Substitutions in a minibinder against a plasmid stabilization protein

The target is a plasmid stabilization protein from Planctomycetia, or possibly one domain of it.

Target sequence: MNGRISKRRAAERDLVDVFHYYLSKKTLKTARGFLTQAEATFERLAKMPSLGTRYHLPGRDDVEVRYMPISRFRMYIVFYRPATDGVEILRVIHGARDIESLAGLHPG

Starting binder sequence: MSKYKGLSPGQIKQIKKALAKLEKEFIQAFEEKAKLIDEGKDTKKIRKRLEKLAKQIDEAEEIIEEYEAEENQ

All structures and binding outcomes here are computational predictions, and none has been measured.

The first design changes the binder's Gly40 to Val and Arg47 to Lys, and computed binding goes up sharply. Gly40, in a loop, only grazes the target's Arg9, whereas valine has a side chain to pack against it. In the second helix, Arg47 has no steady partner, while lysine forms a salt bridge with the target's Glu12. Either contact could explain the gain. This design becomes the parent, on which further substitutions are made.

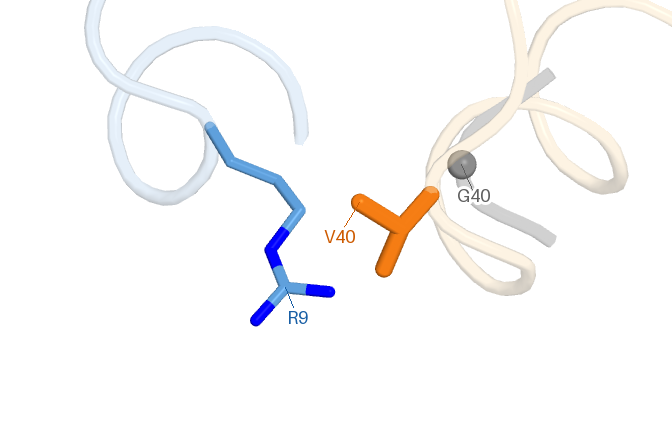
Gly40 to Val beside the target's Arg9, with the old side chain gray, the new one orange and target residues blue. Each close-up shows one of several predicted models, with close polar atoms joined by dashes; the text follows the consensus of the predictions, so the two can differ.

Changing Lys47 to His and Glu61 to Gln brings a large predicted loss. Histidine, shorter and mostly uncharged, loses the salt bridge to the target's Glu12. Position 61, in the second helix, only brushes the target's Lys29 and Arg32 either way, but glutamine removes a negative charge near these positive residues. Both changes may cost electrostatic attraction, and the parent stays.

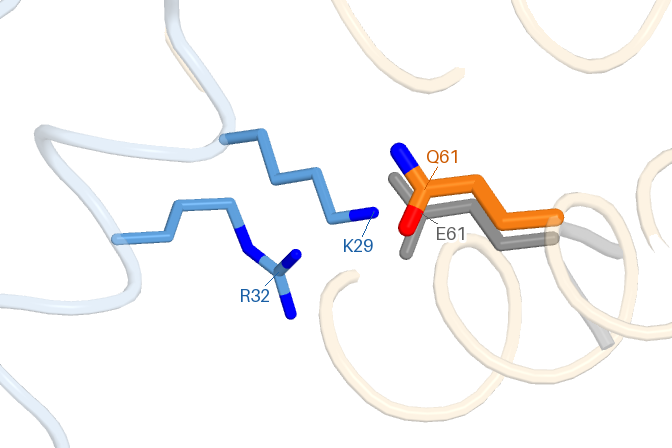
Glu61 to Gln, with the target's Lys29 and Arg32.

With Glu23 to Lys and Glu61 to Ser, the binder is far less likely to bind, by the model. It has no reliable placement on the target, so new contacts cannot be read. In the parent, Glu23 of the first helix rests against the target's Leu28. The pair removes two negative charges and adds a positive one, plausibly a poor match for the region around Lys29 and Arg32. Neither is kept.

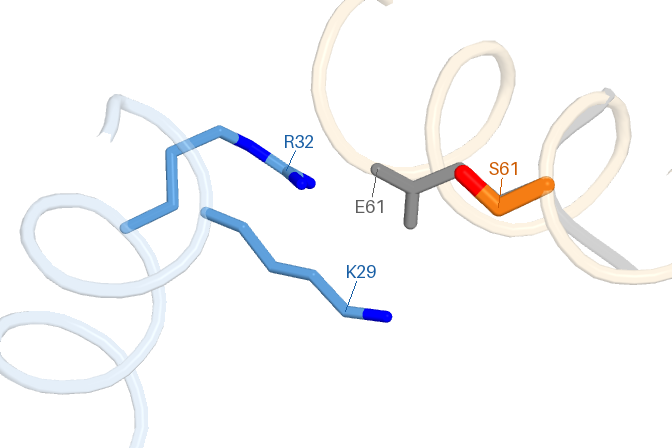
Glu61 to Ser, overlaid on the parent's pose, with the target's Lys29 and Arg32.

Ile57 to Leu, in the second helix, gives a predicted gain. Both residues pack against the target's Arg32, so the contacts alone do not explain it. Leucine branches farther from the backbone and generally suits helices better, which may improve its fit along the arginine's hydrocarbon stem. This design is the new parent.

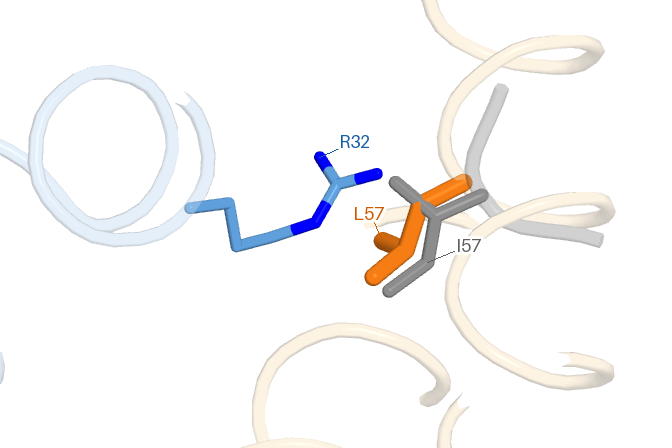
Ile57 to Leu beside the target's Arg32.

When Glu61 changes to Tyr, computed binding goes down. In the current parent, Glu61 forms a salt bridge with the target's Arg32, while the uncharged tyrosine makes only glancing contact with Arg32 and Lys29. An aromatic ring appears to be a poor trade for that charge pair, and Glu61 stays.

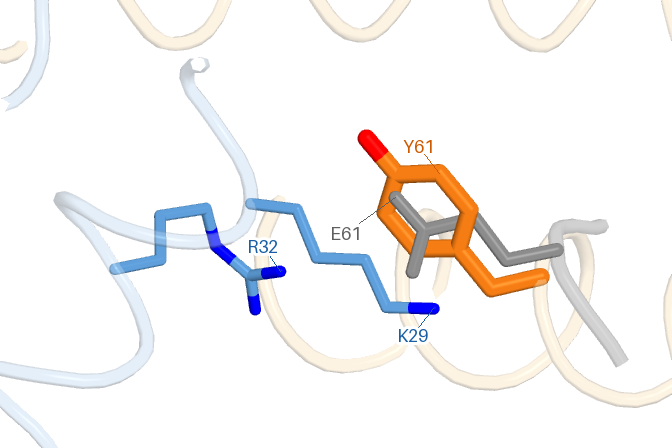
Glu61 to Tyr, with the target's Lys29 and Arg32.

The next design combines Phe26 to Tyr with Ala54 to Asp and is more likely to bind, by the model. In the first helix, tyrosine preserves phenylalanine's packing against the target's Phe19, Leu28 and Arg32. In the second, aspartate keeps the backbone hydrogen bond with Arg32 and adds a salt bridge to it. That bridge is an appealing explanation, although the tyrosine may also contribute. Both substitutions pass into the parent.

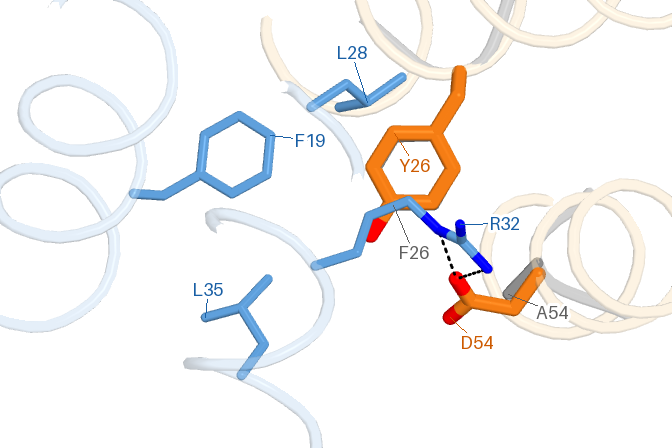
Phe26 to Tyr and Ala54 to Asp, with the target's Phe19, Leu28, Arg32 and Leu35.

Glu65 to Asp leaves computed binding about the same. Either acid forms a salt bridge from the second helix to the target's Lys29, perhaps because the flexible lysine can adjust to a shorter partner. With no clear advantage to the change, the parent keeps Glu65.

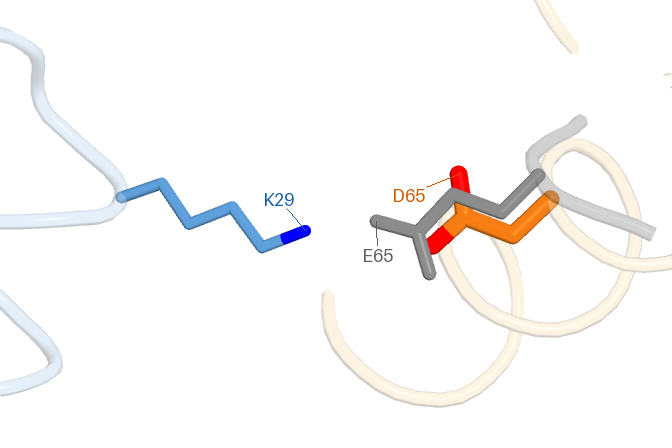
Glu65 to Asp beside the target's Lys29.

Pairing Glu23 to Asp with Phe30 to Tyr sends computed binding down steeply. Aspartate still meets the target's Leu28, and tyrosine, in the first helix, still meets Val16, Phe19 and Leu35, but the binder shifts its position. A hydroxyl may fit badly in that hydrophobic patch, or the shorter acid may pack less well. The two effects cannot be separated, and the pair is dropped.

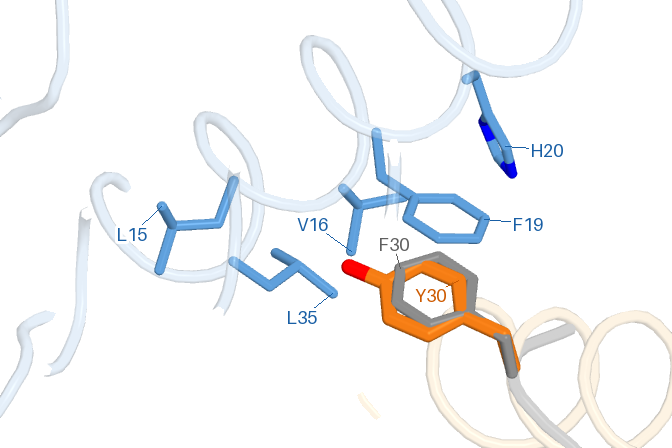
Phe30 to Tyr, with the target's Leu15, Val16, Phe19, His20 and Leu35.

Ala34 to Leu, in the first helix, produces a large predicted loss. Leucine touches the target's Val16 just as alanine does, but packing disappears elsewhere: the binder's Glu31, Ile37 and Val40 lose their hold on the target's His20, Glu12 and Arg9, respectively. The bulkier residue probably props the helices apart where they need to lie close. Ala34 is retained.

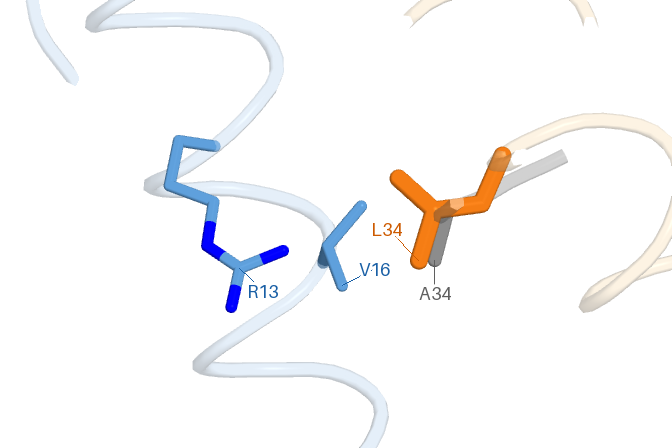
Ala34 to Leu, with the target's Arg13 and Val16.

A design with only Phe30 to Leu is much less likely to bind, by the model. The parent's ring spans the target's Val16, Phe19 and Leu35, while the leucine variant has no dependable bound position. Hydrophobicity alone seems insufficient here, as the smaller side chain may leave the patch underfilled. The parent is unchanged.

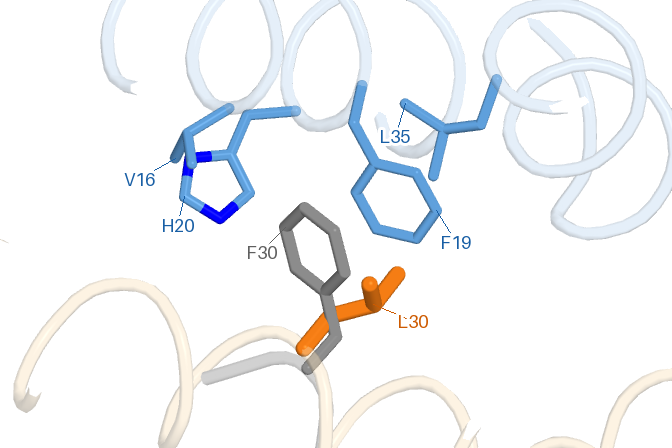
Phe30 to Leu, overlaid on the parent's pose, with the target's Val16, Phe19, His20 and Leu35.

Ile37 to Leu together with Asp54 to Ala lowers computed binding greatly, and the model cannot place the binder with confidence. In the parent, Ile37 of the first helix packs against the target's Glu12, and Asp54 supplies a salt bridge to Arg32 that alanine cannot make. Earlier designs dock with Ala54, which casts some suspicion on leucine's different shape at 37, but that substitution is not tested alone. Both are discarded.

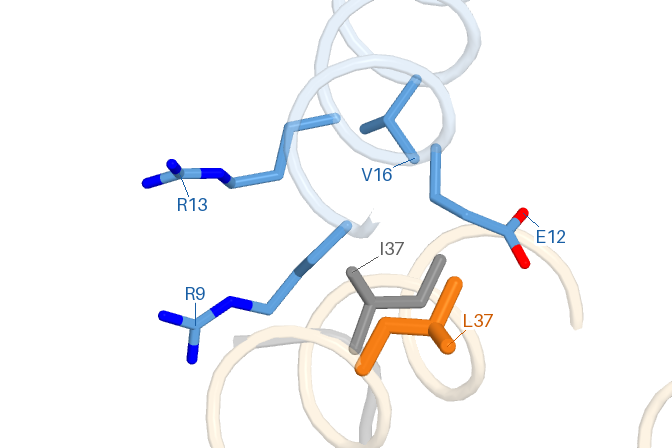
Ile37 to Leu, overlaid on the parent's pose, with the target's Arg9, Glu12, Arg13 and Val16.

A large predicted loss follows Ile27 to Val combined with Phe30 to Leu. Both shrink the hydrophobic face of the first helix: position 27 keeps the target's Leu23 but loses Leu28, and position 30 keeps Val16 and Phe19 but loses Leu35. The binder's Lys33 gains a salt bridge to Glu12 and its Ile37 reaches Arg9, apparently without making up the difference. Since Leu30 does poorly alone, valine's share is unclear. The parent stands.

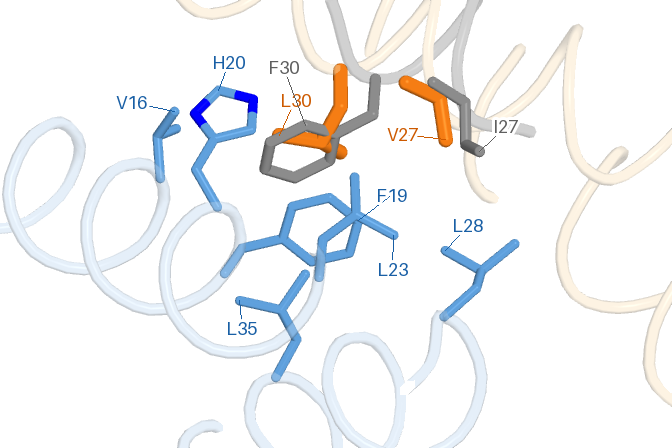
Phe30 to Leu and Ile27 to Val, with the target's Val16, Phe19, His20, Leu23, Leu28 and Leu35.

For Phe30 to Trp with Leu57 to Ile, computed binding drops a long way. Tryptophan still contacts the target's Val16, Phe19 and Leu35, and isoleucine still contacts Arg32, so the partners offer no explanation. Restoring Ile57 undoes an earlier gain, and the larger ring at 30 may add a poor fit of its own. Neither is carried forward.

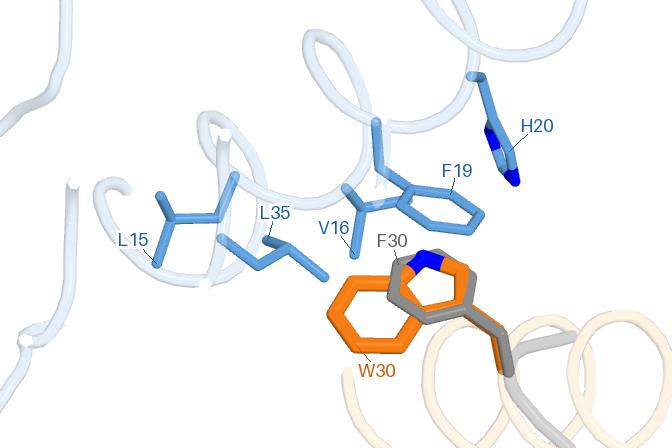
Phe30 to Trp, with the target's Leu15, Val16, Phe19, His20 and Leu35.

Leu57 to Lys makes the binder far less likely to bind, by the model, and leaves its placement uncertain. Leucine offers a neutral surface to the target's Arg32. Lysine would bring a positive charge up against that arginine, so repulsion and poorer packing are likely causes. Leu57 stays.

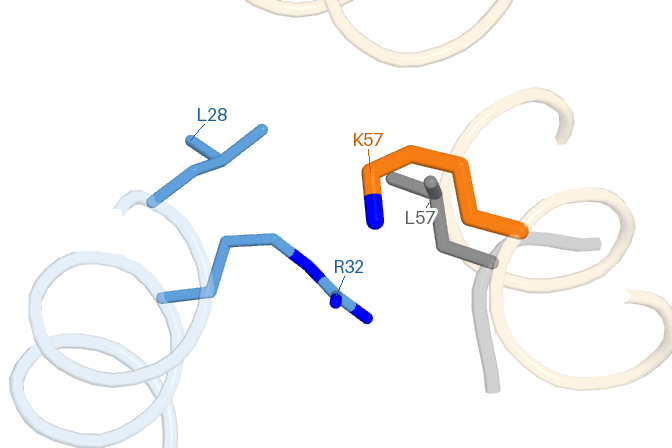
Leu57 to Lys, with the target's Leu28 and Arg32.

Substituting Tyr26 to Trp and Glu61 to Asp results in a large predicted loss. Tryptophan keeps the target's Phe19, Leu28 and Arg32 and also reaches Leu35, but the neighboring binder residue Ile27 loses the target's Leu23. Aspartate only skims Lys29 and Arg32, where glutamate packs against the first and forms a salt bridge with the second. Too much bulk at 26, too little reach at 61, or both could be responsible, and the pair is set aside.

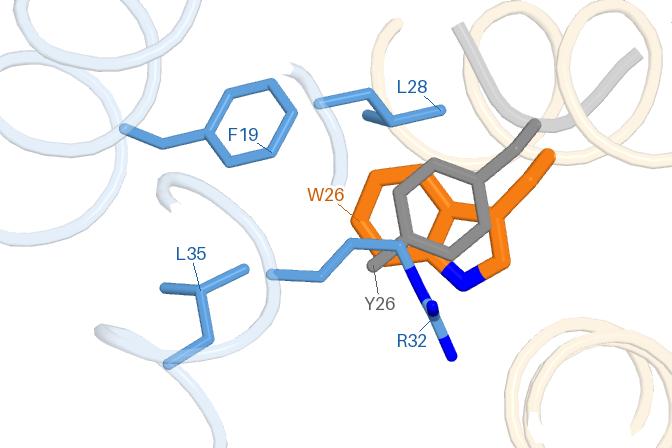
Tyr26 to Trp, with the target's Phe19, Leu28, Arg32 and Leu35.

With Phe30 to His, computed binding falls sharply and no trustworthy complex emerges. Histidine is also a flat ring, but it is smaller and more polar, and probably replaces phenylalanine poorly against the target's Val16, Phe19 and Leu35. The parent keeps Phe30.

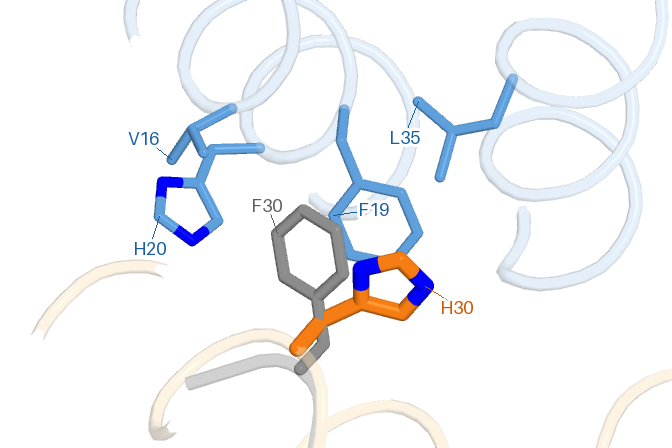
Phe30 to His, overlaid on the parent's pose, with the target's Val16, Phe19, His20 and Leu35.

Phe30 to Leu alongside Asp54 to Tyr gives a large predicted loss, again without a reliable placement. The design gives up both the ring on the target's hydrophobic patch and an acid that pairs with Arg32. Leu30 alone is enough for such a result, so little can be learned about Tyr54. Neither is adopted.

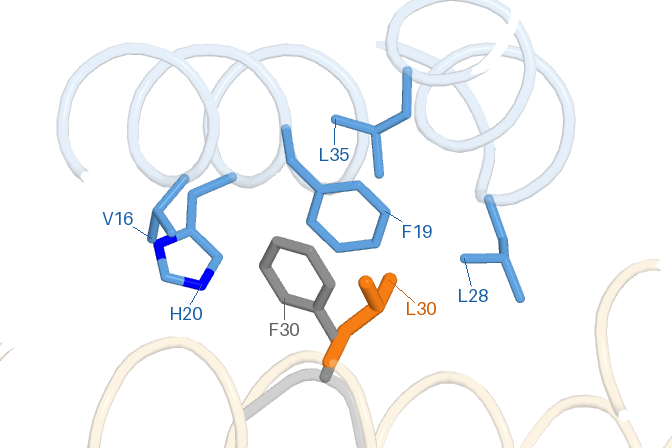
Phe30 to Leu, overlaid on the parent's pose, with the target's Val16, Phe19, His20, Leu28 and Leu35.

Glu31 to Ile, in the first helix, takes computed binding far down, and the model finds no convincing way to seat the binder. Glutamate both packs against the target's His20 and hydrogen-bonds to it. Isoleucine's side chain cannot make that bond, which may help hold the helix in position. Glu31 is retained.

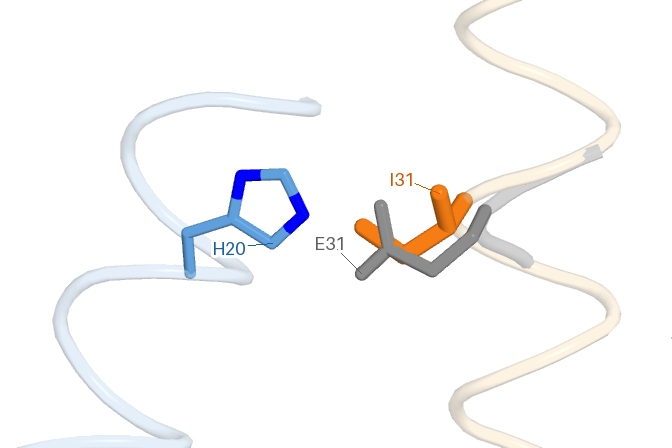
Glu31 to Ile, overlaid on the parent's pose, with the target's His20.

The best design overall carries Phe26 to Tyr, Gly40 to Val, Arg47 to Lys, Ala54 to Asp and Ile57 to Leu. Its interface is confidently modelled, and it is predicted to bind far better than the starting binder.

Final binder sequence: MSKYKGLSPGQIKQIKKALAKLEKEYIQAFEEKAKLIDEVKDTKKIKKRLEKLDKQLDEAEEIIEEYEAEENQ

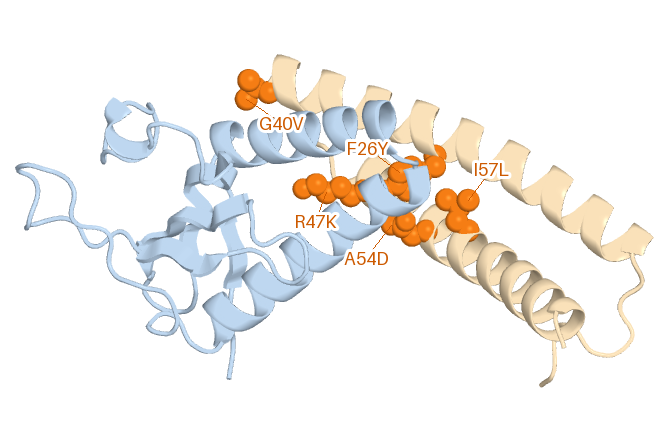
The whole final complex, with the target pale blue, the binder pale orange and the side chains that differ from the start as orange spheres.

Against this target, the predictions favor a first helix with closely fitted hydrophobic side chains. Phe30 covers the target's Val16, Phe19 and Leu35, and every design that replaces it does much worse, although only leucine and histidine are tested alone. Around it, the favored arrangement has Tyr26 against Phe19, Leu28 and Arg32, Ile27 against Leu23 and Leu28, a small Ala34 facing Val16, and Glu31 hydrogen-bonding to His20. Farther along the binder, Ile37 and Lys47 meet the target's Glu12 and Val40 meets Arg9, though Lys47 also lies near the like-charged Lys7.

On the second helix, the predictions favor acids facing the target's positive charges: Asp54, Asp58 and Glu61 for Arg32, and either glutamate or aspartate at 65 for Lys29, with a neutral leucine at 57 packed against Arg32. They argue against a positive charge at 57, added bulk at 34, a smaller or more polar residue at 30, and giving up the polar contacts of Glu31 and Glu61.